# A minibinder on the LexA repressor

Our starting design was an 80-residue minibinder that paired its first strand with the C-terminal strand of its target, the LexA repressor from Eubacteriales, and rested a helix alongside. Every structure and binding outcome here was computed, and none came from an assay.

Target: MTKYSKEEQLFNFIKNYQNDNGYPPTVREMCKAIKVSSTSTIFYYLNKLENSNKIKKNPNKNRALEIIDNEIATITTIKPFNDEGLTKIPVLGTVTCGEPILAVQTTDEYFMVSQTLFKGDNLFMLTAKGDSMINAGIYDGDKIVLRQQSSADNGDIVAALIDDSATIKRFFKENGHFRLQPENDEFSPIIVDNVQILGKVVGLVRKF

Starting binder: GLTLYQDMDPEAEEFQILVRDDDAPDGEPELVFRARVVEGRLRAELALSPSLTADQRREIYRAIRVGVREFREGLRRRRQ

Structure prediction before any mutation:
């Protein structure tokens, strides 16, 4: 049996990884697989493979993993989503009191979702309005999934009742007051002596 | 169109994004991205369909980038 070169070892690793996972390995995974310590060595072999038409350069699409985090060491096989049960999450229009569960008991609008996705009891949804939370990844029109609770830890994103309307902000308890922080530099924080928390944001649903 | 589902609770030490194809009548949401803390390390899974448009792919990558940043910040806050 002829011994494979580092170039051949790398090509076979990339091919098998893509076949198993549906996306390419990271440069660090390539280093580990062919036992080299330098990323410049990997780029040398990738250029050779591309020049010999054994791989196709994709200008923007293989870079998502390089942007996310250098601490992501392994991308593994995606497990099939196989769920037998659904959770019914009430969608509230207007919350005029601090007890969204009571409003849920009178609502006939529900969102059905896999029970493995949003775990727990006492969930409800609000529709986000405006742009005050865009730096936290919450956009106008998003359906925000919340767990009903009356307290929060610093840094939680919450729905709070302000002027008979729900607002979505990041919560901070500070000396002598509460700060409801927008995640958008164009908006000012709301400072209050008392806060009525309706729930904690645990997820969102977005159509696009 | 697509419907994106995002888990934002850092207490679970898991962040995930699923996507449903709105044009598939019996389609279930499929996992697109998951980040977890496993044995003290952050691990991630990514699976994007080849059939996504460039715009759809860009929106999913944006959600991943922002969501991972928020997830890491949330983990950091809880350890303090």
């Amino acid at each position: 049996m002829t011994k494979y070169s580092k170039e051949e070892q790398l090509f076979n690793f990339i091919k098998n990884y893509q076949n198993d996972n549906g996306y390419p390995p990271t440069v660090r995974e390539m280093c580990k697989a062919i036992k080299v310590s330098s990323t410049s060595t990997i780029f040398y072999y990738l250029n050779k493979l591309e020049n010999s038409n054994k791989i196709k350069k994709n200008p923007n699409k293989n870079r998502a993993l390089e942007i996310i985090d250098n601490e992501i060491a392994t991308i593994t096989t995606i497990k099939p989503f196989n769920d037998e049960g659904l959770t019914k999450i009430p969608v509230l229009g207007t919350v005029t009191c601090g007890e969204p569960i009571l409003a849920v008991q009178t609502t006939d609008e529900y969102f059905m979702v896999s029970q493995t996705l949003f775990k727990g009891d006492n969930l409800f949804m609000l529709t986000a309005k405006g742009d005050s939370m865009i730096n936290a990844g919450i956009y106008d029109g998003d359906k925000i999934v919340l767990r009903q609770q009356s307290s929060a830890d610093n840094g939680d994103i919450v729905a709070a009742l302000i002027d008979d309307s729900a607002t979505i902000k990041r919560f901070f308890k500070e000396n002598g007051h509460f700060r409801l922080q927008p995640e958008n530099d164009e908006f000012s924080p709301i400072i209050v002596d008392n806060v009525q928390i309706l729930g904690k944001v645990v997820g969102l649903v977005r159509k696009f | 169109g697509l419907t994106l589902y995002q888990d934002m609770d850092p207490e679970a030490e898991e962040f995930q994004i699923l996507v449903r194809d709105d044009d598939a009548p019996d389609g279930e949401p499929e996992l697109v991205f998951r980040a977890r803390v496993v044995e003290g390390r952050l691990r991630a899974e990514l699976a994007l369909s080849p059939s996504l448009t460039a715009d759809q792919r860009r929106e999913i990558y944006r959600a991943i980038r922002v969501g991972v940043r928020e997830f890491r910040e949330g983990l950091r806050r809880r350890r303090q």

The binder's L2, L4 and Q6 made backbone hydrogen bonds with target F208, R206 and L204. In the following loop, M8 nestled against target I138, G203 and L204, while D9 and E11 formed salt bridges with target R147 and K200. The helix ran past target N135, A136, G137 and Y139 toward R170.

## The paired strand and its surroundings

The first candidate, containing L4D/M8W, was predicted to bind far more loosely than its parent, the best design up to that point. Binder L4 had leaned on target F208, and M8 had occupied a hydrophobic patch. Afterward, the binder could not be placed reliably. A charge beside an aromatic ring and an oversized indole were both plausible culprits, and we could not separate them.

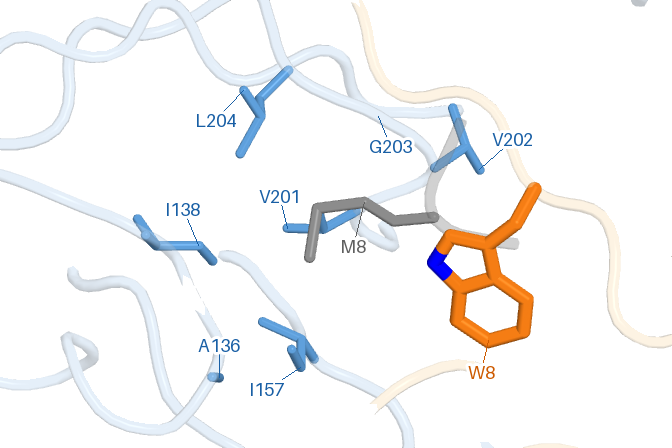
M8W, overlaid on the parent's pose near target I138, V202 and L204, with the old side chain gray, the new one orange and target residues blue. Throughout, dashed lines are the polar contacts of just the one model drawn; a bond that most other predictions lack is treated as absent in the text.

Once L46M was introduced, predicted binding stayed about the same, and the parent was retained. Binder L46, on the fourth strand, had only grazed target Y23. The pose moved and methionine found no lasting partner, so there was probably little to lose.

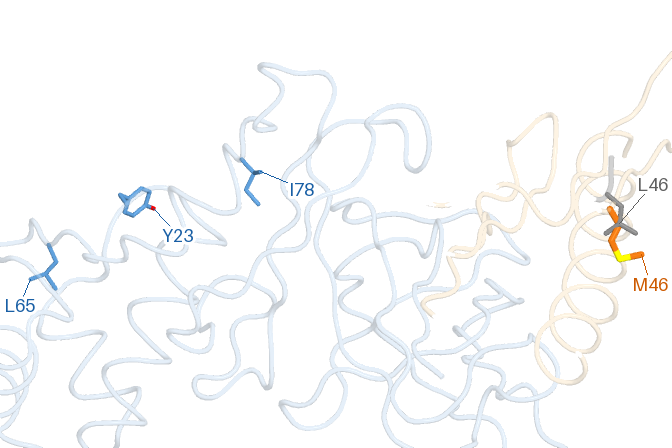
L46M, with target Y23, L65 and I78.

M8F, it seemed, left predicted affinity far lower. Methionine's fit against target I138, G203 and L204 gave way to no dependable arrangement at all. Since phenylalanine is also hydrophobic, the likely issue was shape: a flexible chain can bend into a space that excludes a rigid ring. That could apply to the earlier tryptophan too.

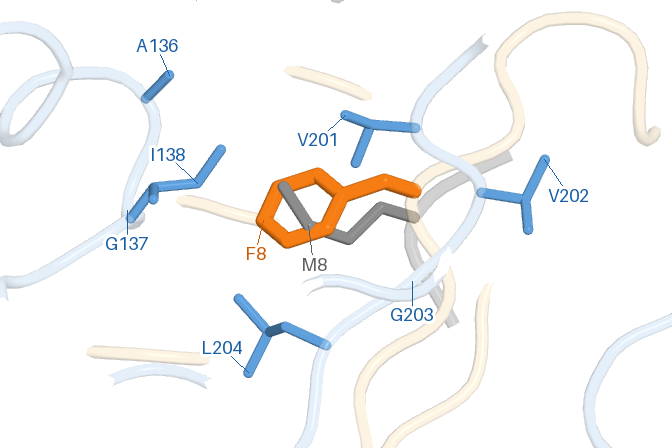
M8F among target I138, V202, G203 and L204.

When D9P/E70R was modeled, the complex was greatly destabilized. Binder D9 in the loop and E70 in the helix had formed salt bridges with target R147 and R170, and the candidate had no well-defined position. Proline lacks both the charge and a backbone NH, while arginine would face another positive charge. Either swap might have been enough.

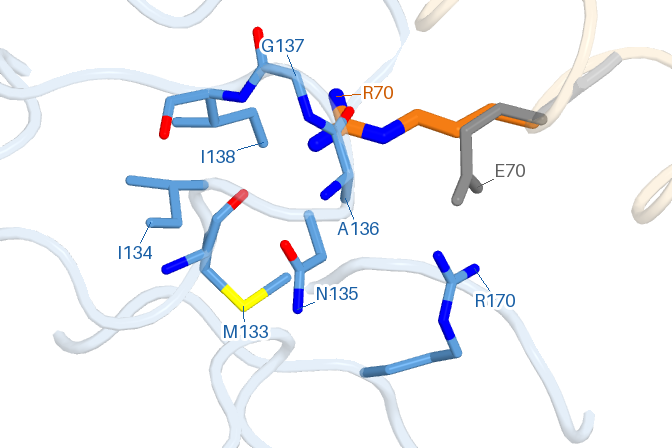
E70R, overlaid on the parent's pose near target A136 and R170.

Carrying A63Q, the binder was predicted to bind better than the parent, and it became the new parent. This helix alanine had scarcely reached target R206. Glutamine hydrogen-bonded to R206 and to the backbone of target G137, which it also lay against. A longer polar side chain apparently suited the gap. The binder resettled too, bringing its M8 against target V201.

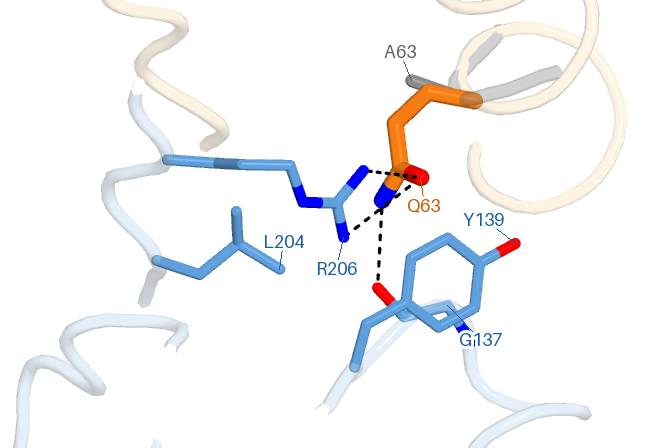
A63Q near target G137, Y139 and R206, with the old binder overlaid on the new pose.

The sequence containing T3Q bound far more loosely in the prediction. Binder T3, on the paired strand, had rested against target K207, whereas glutamine yielded no trustworthy placement. Threonine's branched side chain favors strands, so the swap may have weakened the backbone pairing.

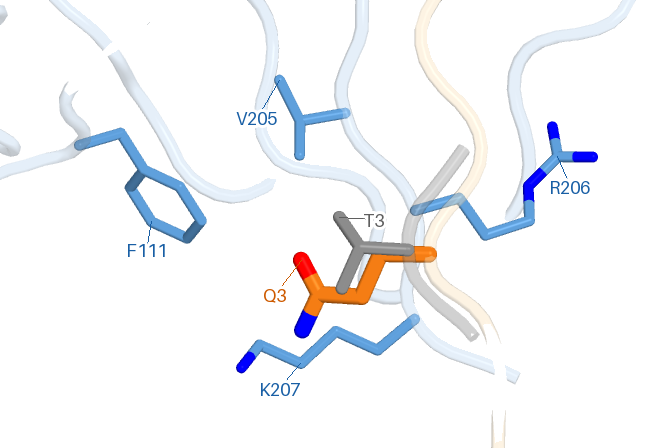
T3Q, overlaid on the parent's pose near target F111, V205 and K207.

## The rim and the binder's N-terminus

With L31E in place, the binder was expected to bind more weakly. Binder L31, on the third strand, had touched target I78 at the start, but had no stable contact in this parent, and neither did glutamate. The effect seemed indirect. As the pose changed, binder D7 gained contact with target F118, while M8 lost its packing against target I138, V201 and V202.

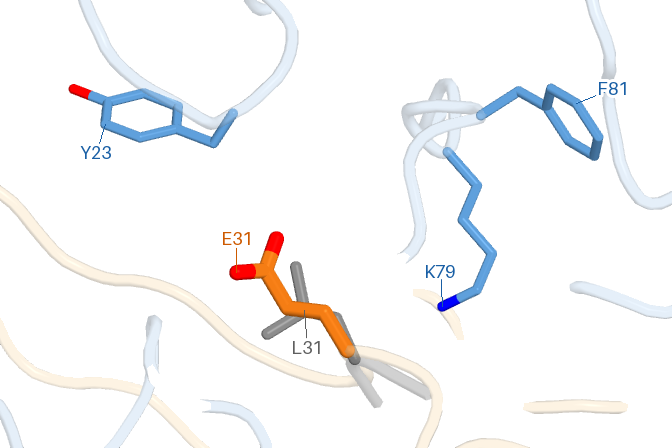
L31E, with target Y23, K79 and F81.

R72P appeared to lower predicted affinity. Binder R72 had merely brushed target I67, and proline held no contact. Proline does tend to disrupt helices, however, which might explain why the binder moved and its nearby E70 and R77 stopped resting on target A136 and G155.

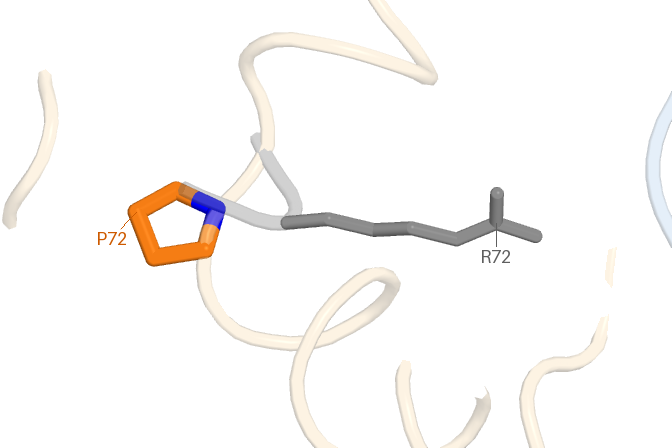
R72P, with the old binder overlaid on the new pose and no target residue near enough to draw.

When G1W was modeled, the complex was severely destabilized. The binder's terminal glycine had been just within reach of target F208, and with tryptophan no convincing arrangement emerged. Bulk may have disturbed the end of the paired strand, though so faint a contact hardly explained so large a loss.

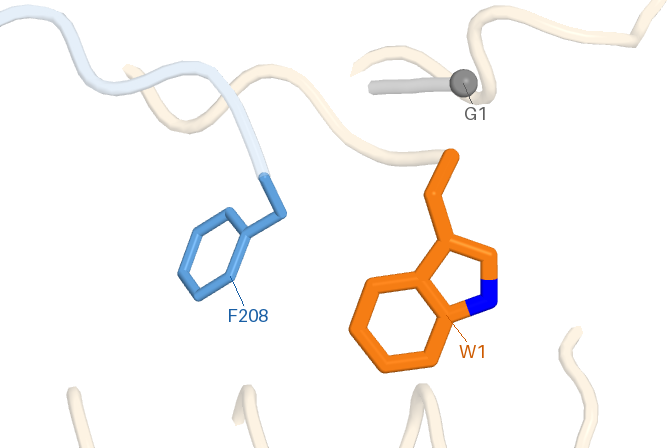
G1W beside target F208.

Carrying G1M, the binder was predicted to bind worse than the parent. Methionine went beyond glycine's light touch to lie against target K207 and F208, and in the altered pose binder E59 gained a salt bridge with target R206. Those gains did not explain the result. Both larger residues lost out here, suggesting that glycine's small size or flexibility mattered.

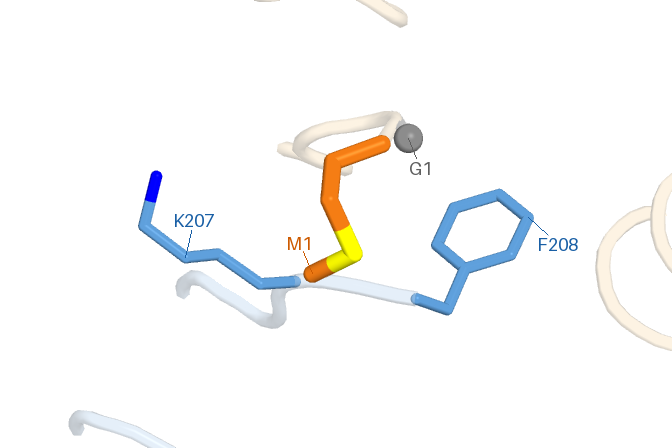
G1M beside target K207 and F208, with the old binder overlaid on the new pose.

## The strand and its adjoining loop

The sequence containing D7N/L42V was predicted to bind more tightly, and both swaps joined A63Q in the parent. On the binder's first strand, D7 had hovered near target L117, F118, V202 and G203. Asparagine settled against L117, as did binder Q16 when the pose adjusted. On the fourth strand, valine gave up the contact that L42 had made with target I67. A neutral amide plausibly suited the greasy surface around L117 better than a charge, but neither swap was tested alone.

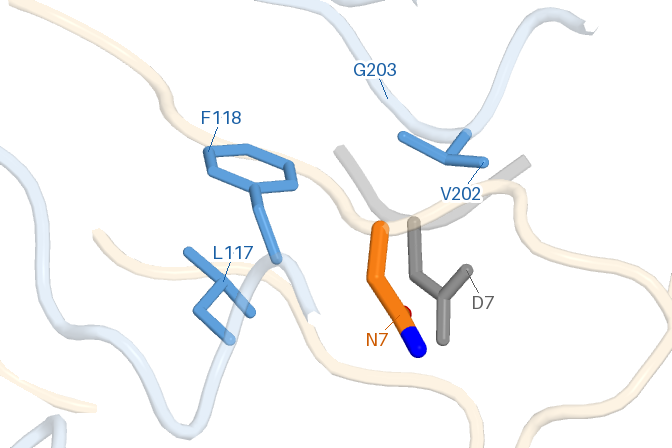
D7N among target L117, F118, V202 and G203.

Once L4K/P10I was introduced, computed binding fell sharply. Binder L4 had lain against target F208, and loop residue P10 against target K200. The candidate could not be positioned with any certainty. Again a charge at position 4 accompanied a large loss, but again it had company, and removing proline might have loosened the loop.

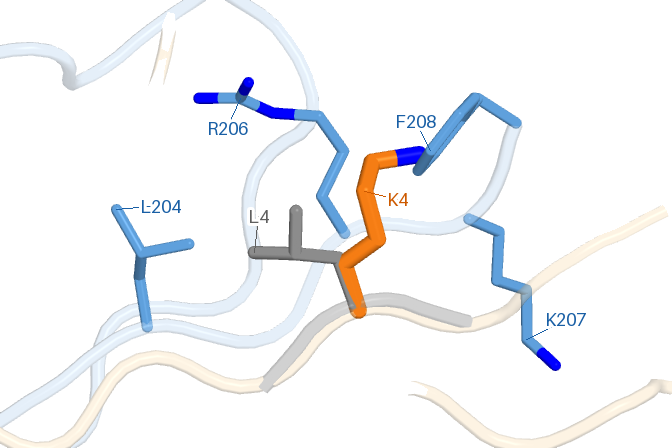
L4K, overlaid on the parent's pose near target L204, R206 and F208.

## The helix and the third strand

E30K/E70V seemed to leave predicted affinity lower. Binder position 30, on the third strand, had no persistent contact before or after. At position 70, valine traded the salt bridge with target R170 for packing against target A136. The shifted binder gained contacts elsewhere, but its R62 let go of target Y139 and its Q56 left target F208. Both candidates lacking E70 thus fared worse, which fitted a useful salt bridge without isolating it.

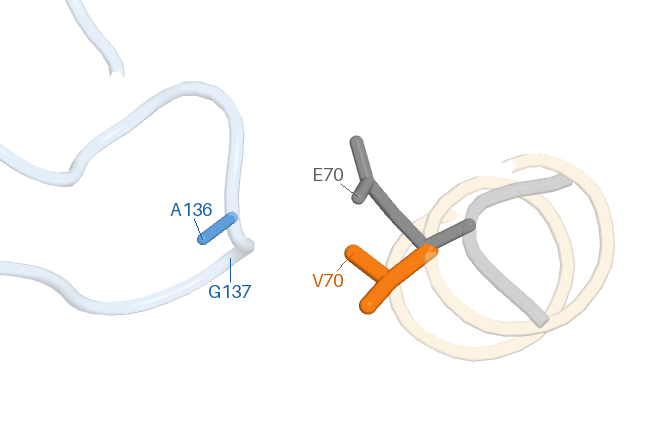
E70V near target A136 and G137, with the old binder overlaid on the new pose.

When F33H was modeled, the complex was stabilized, and the swap was carried forward. Phenylalanine on the binder's third strand had found no regular partner. Histidine hydrogen-bonded to the backbone of target N21 and rested on G22, so a polar ring seemed to suit this exposed backbone. The accompanying movement may have helped as well: binder R41 and R43 formed salt bridges with target D20, and binder T3 hydrogen-bonded to target K207.

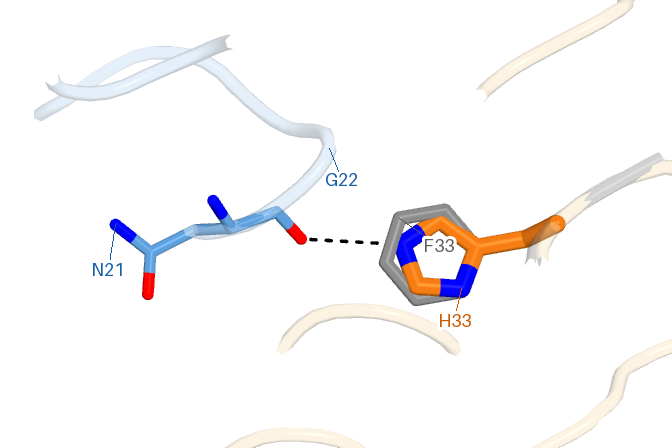
F33H beside target N21 and G22, with the old binder overlaid on the new pose.

Carrying Q63L, the binder was expected to bind worse than the parent. Leucine still touched target R206, but could not make glutamine's hydrogen bonds to that residue or to target G137. Binder V66, a helical turn away, also lost contact with G137. With both alanine and leucine trailing glutamine, the site appeared to reward polarity as well as reach.

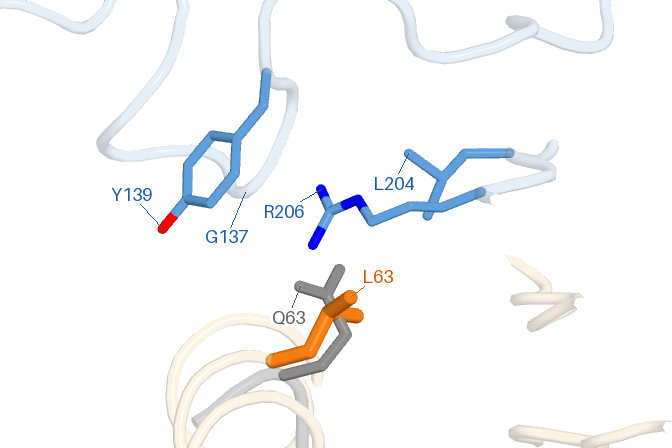
Q63L among target G137, Y139, L204 and R206.

## The whole interface

The best design overall carried D7N/F33H/L42V/A63Q and was predicted to bind far better than the start, with a well-defined interface.

Final binder: GLTLYQNMDPEAEEFQILVRDDDAPDGEPELVHRARVVEGRVRAELALSPSLTADQRREIYRQIRVGVREFREGLRRRRQ

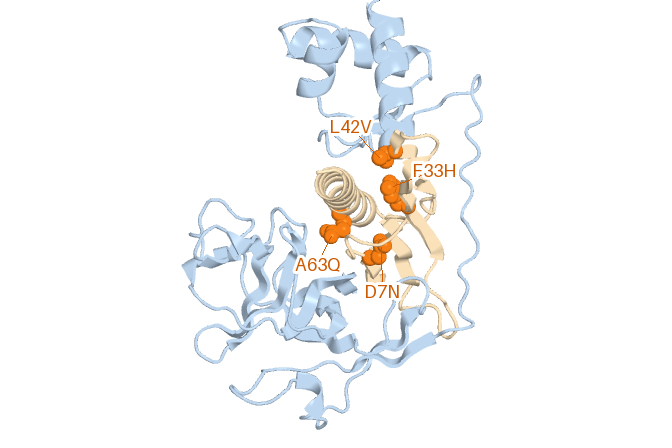
The final complex, with the target pale blue, the binder pale orange and the side chains changed by D7N/F33H/L42V/A63Q as orange spheres.

So what did this target want? The predictions favored a binder strand paired along target L204 to F208, keeping glycine at position 1, threonine at 3 and probably leucine at 4. They favored flexible methionine at binder position 8 for the patch around target I138. They also favored side chains able to hydrogen-bond to the target's backbone: glutamine at 63 for target G137, and histidine at 33 for target N21.

With less certainty, because the swaps came in pairs, they favored acids at binder positions 9 and 70 facing target R147 and R170, and asparagine at 7 together with valine at 42. They disfavored bulk at the binder's N-terminus, aromatic rings at 8, glutamate at 31, leucine at 63, proline at 72 and possibly any charge at 4.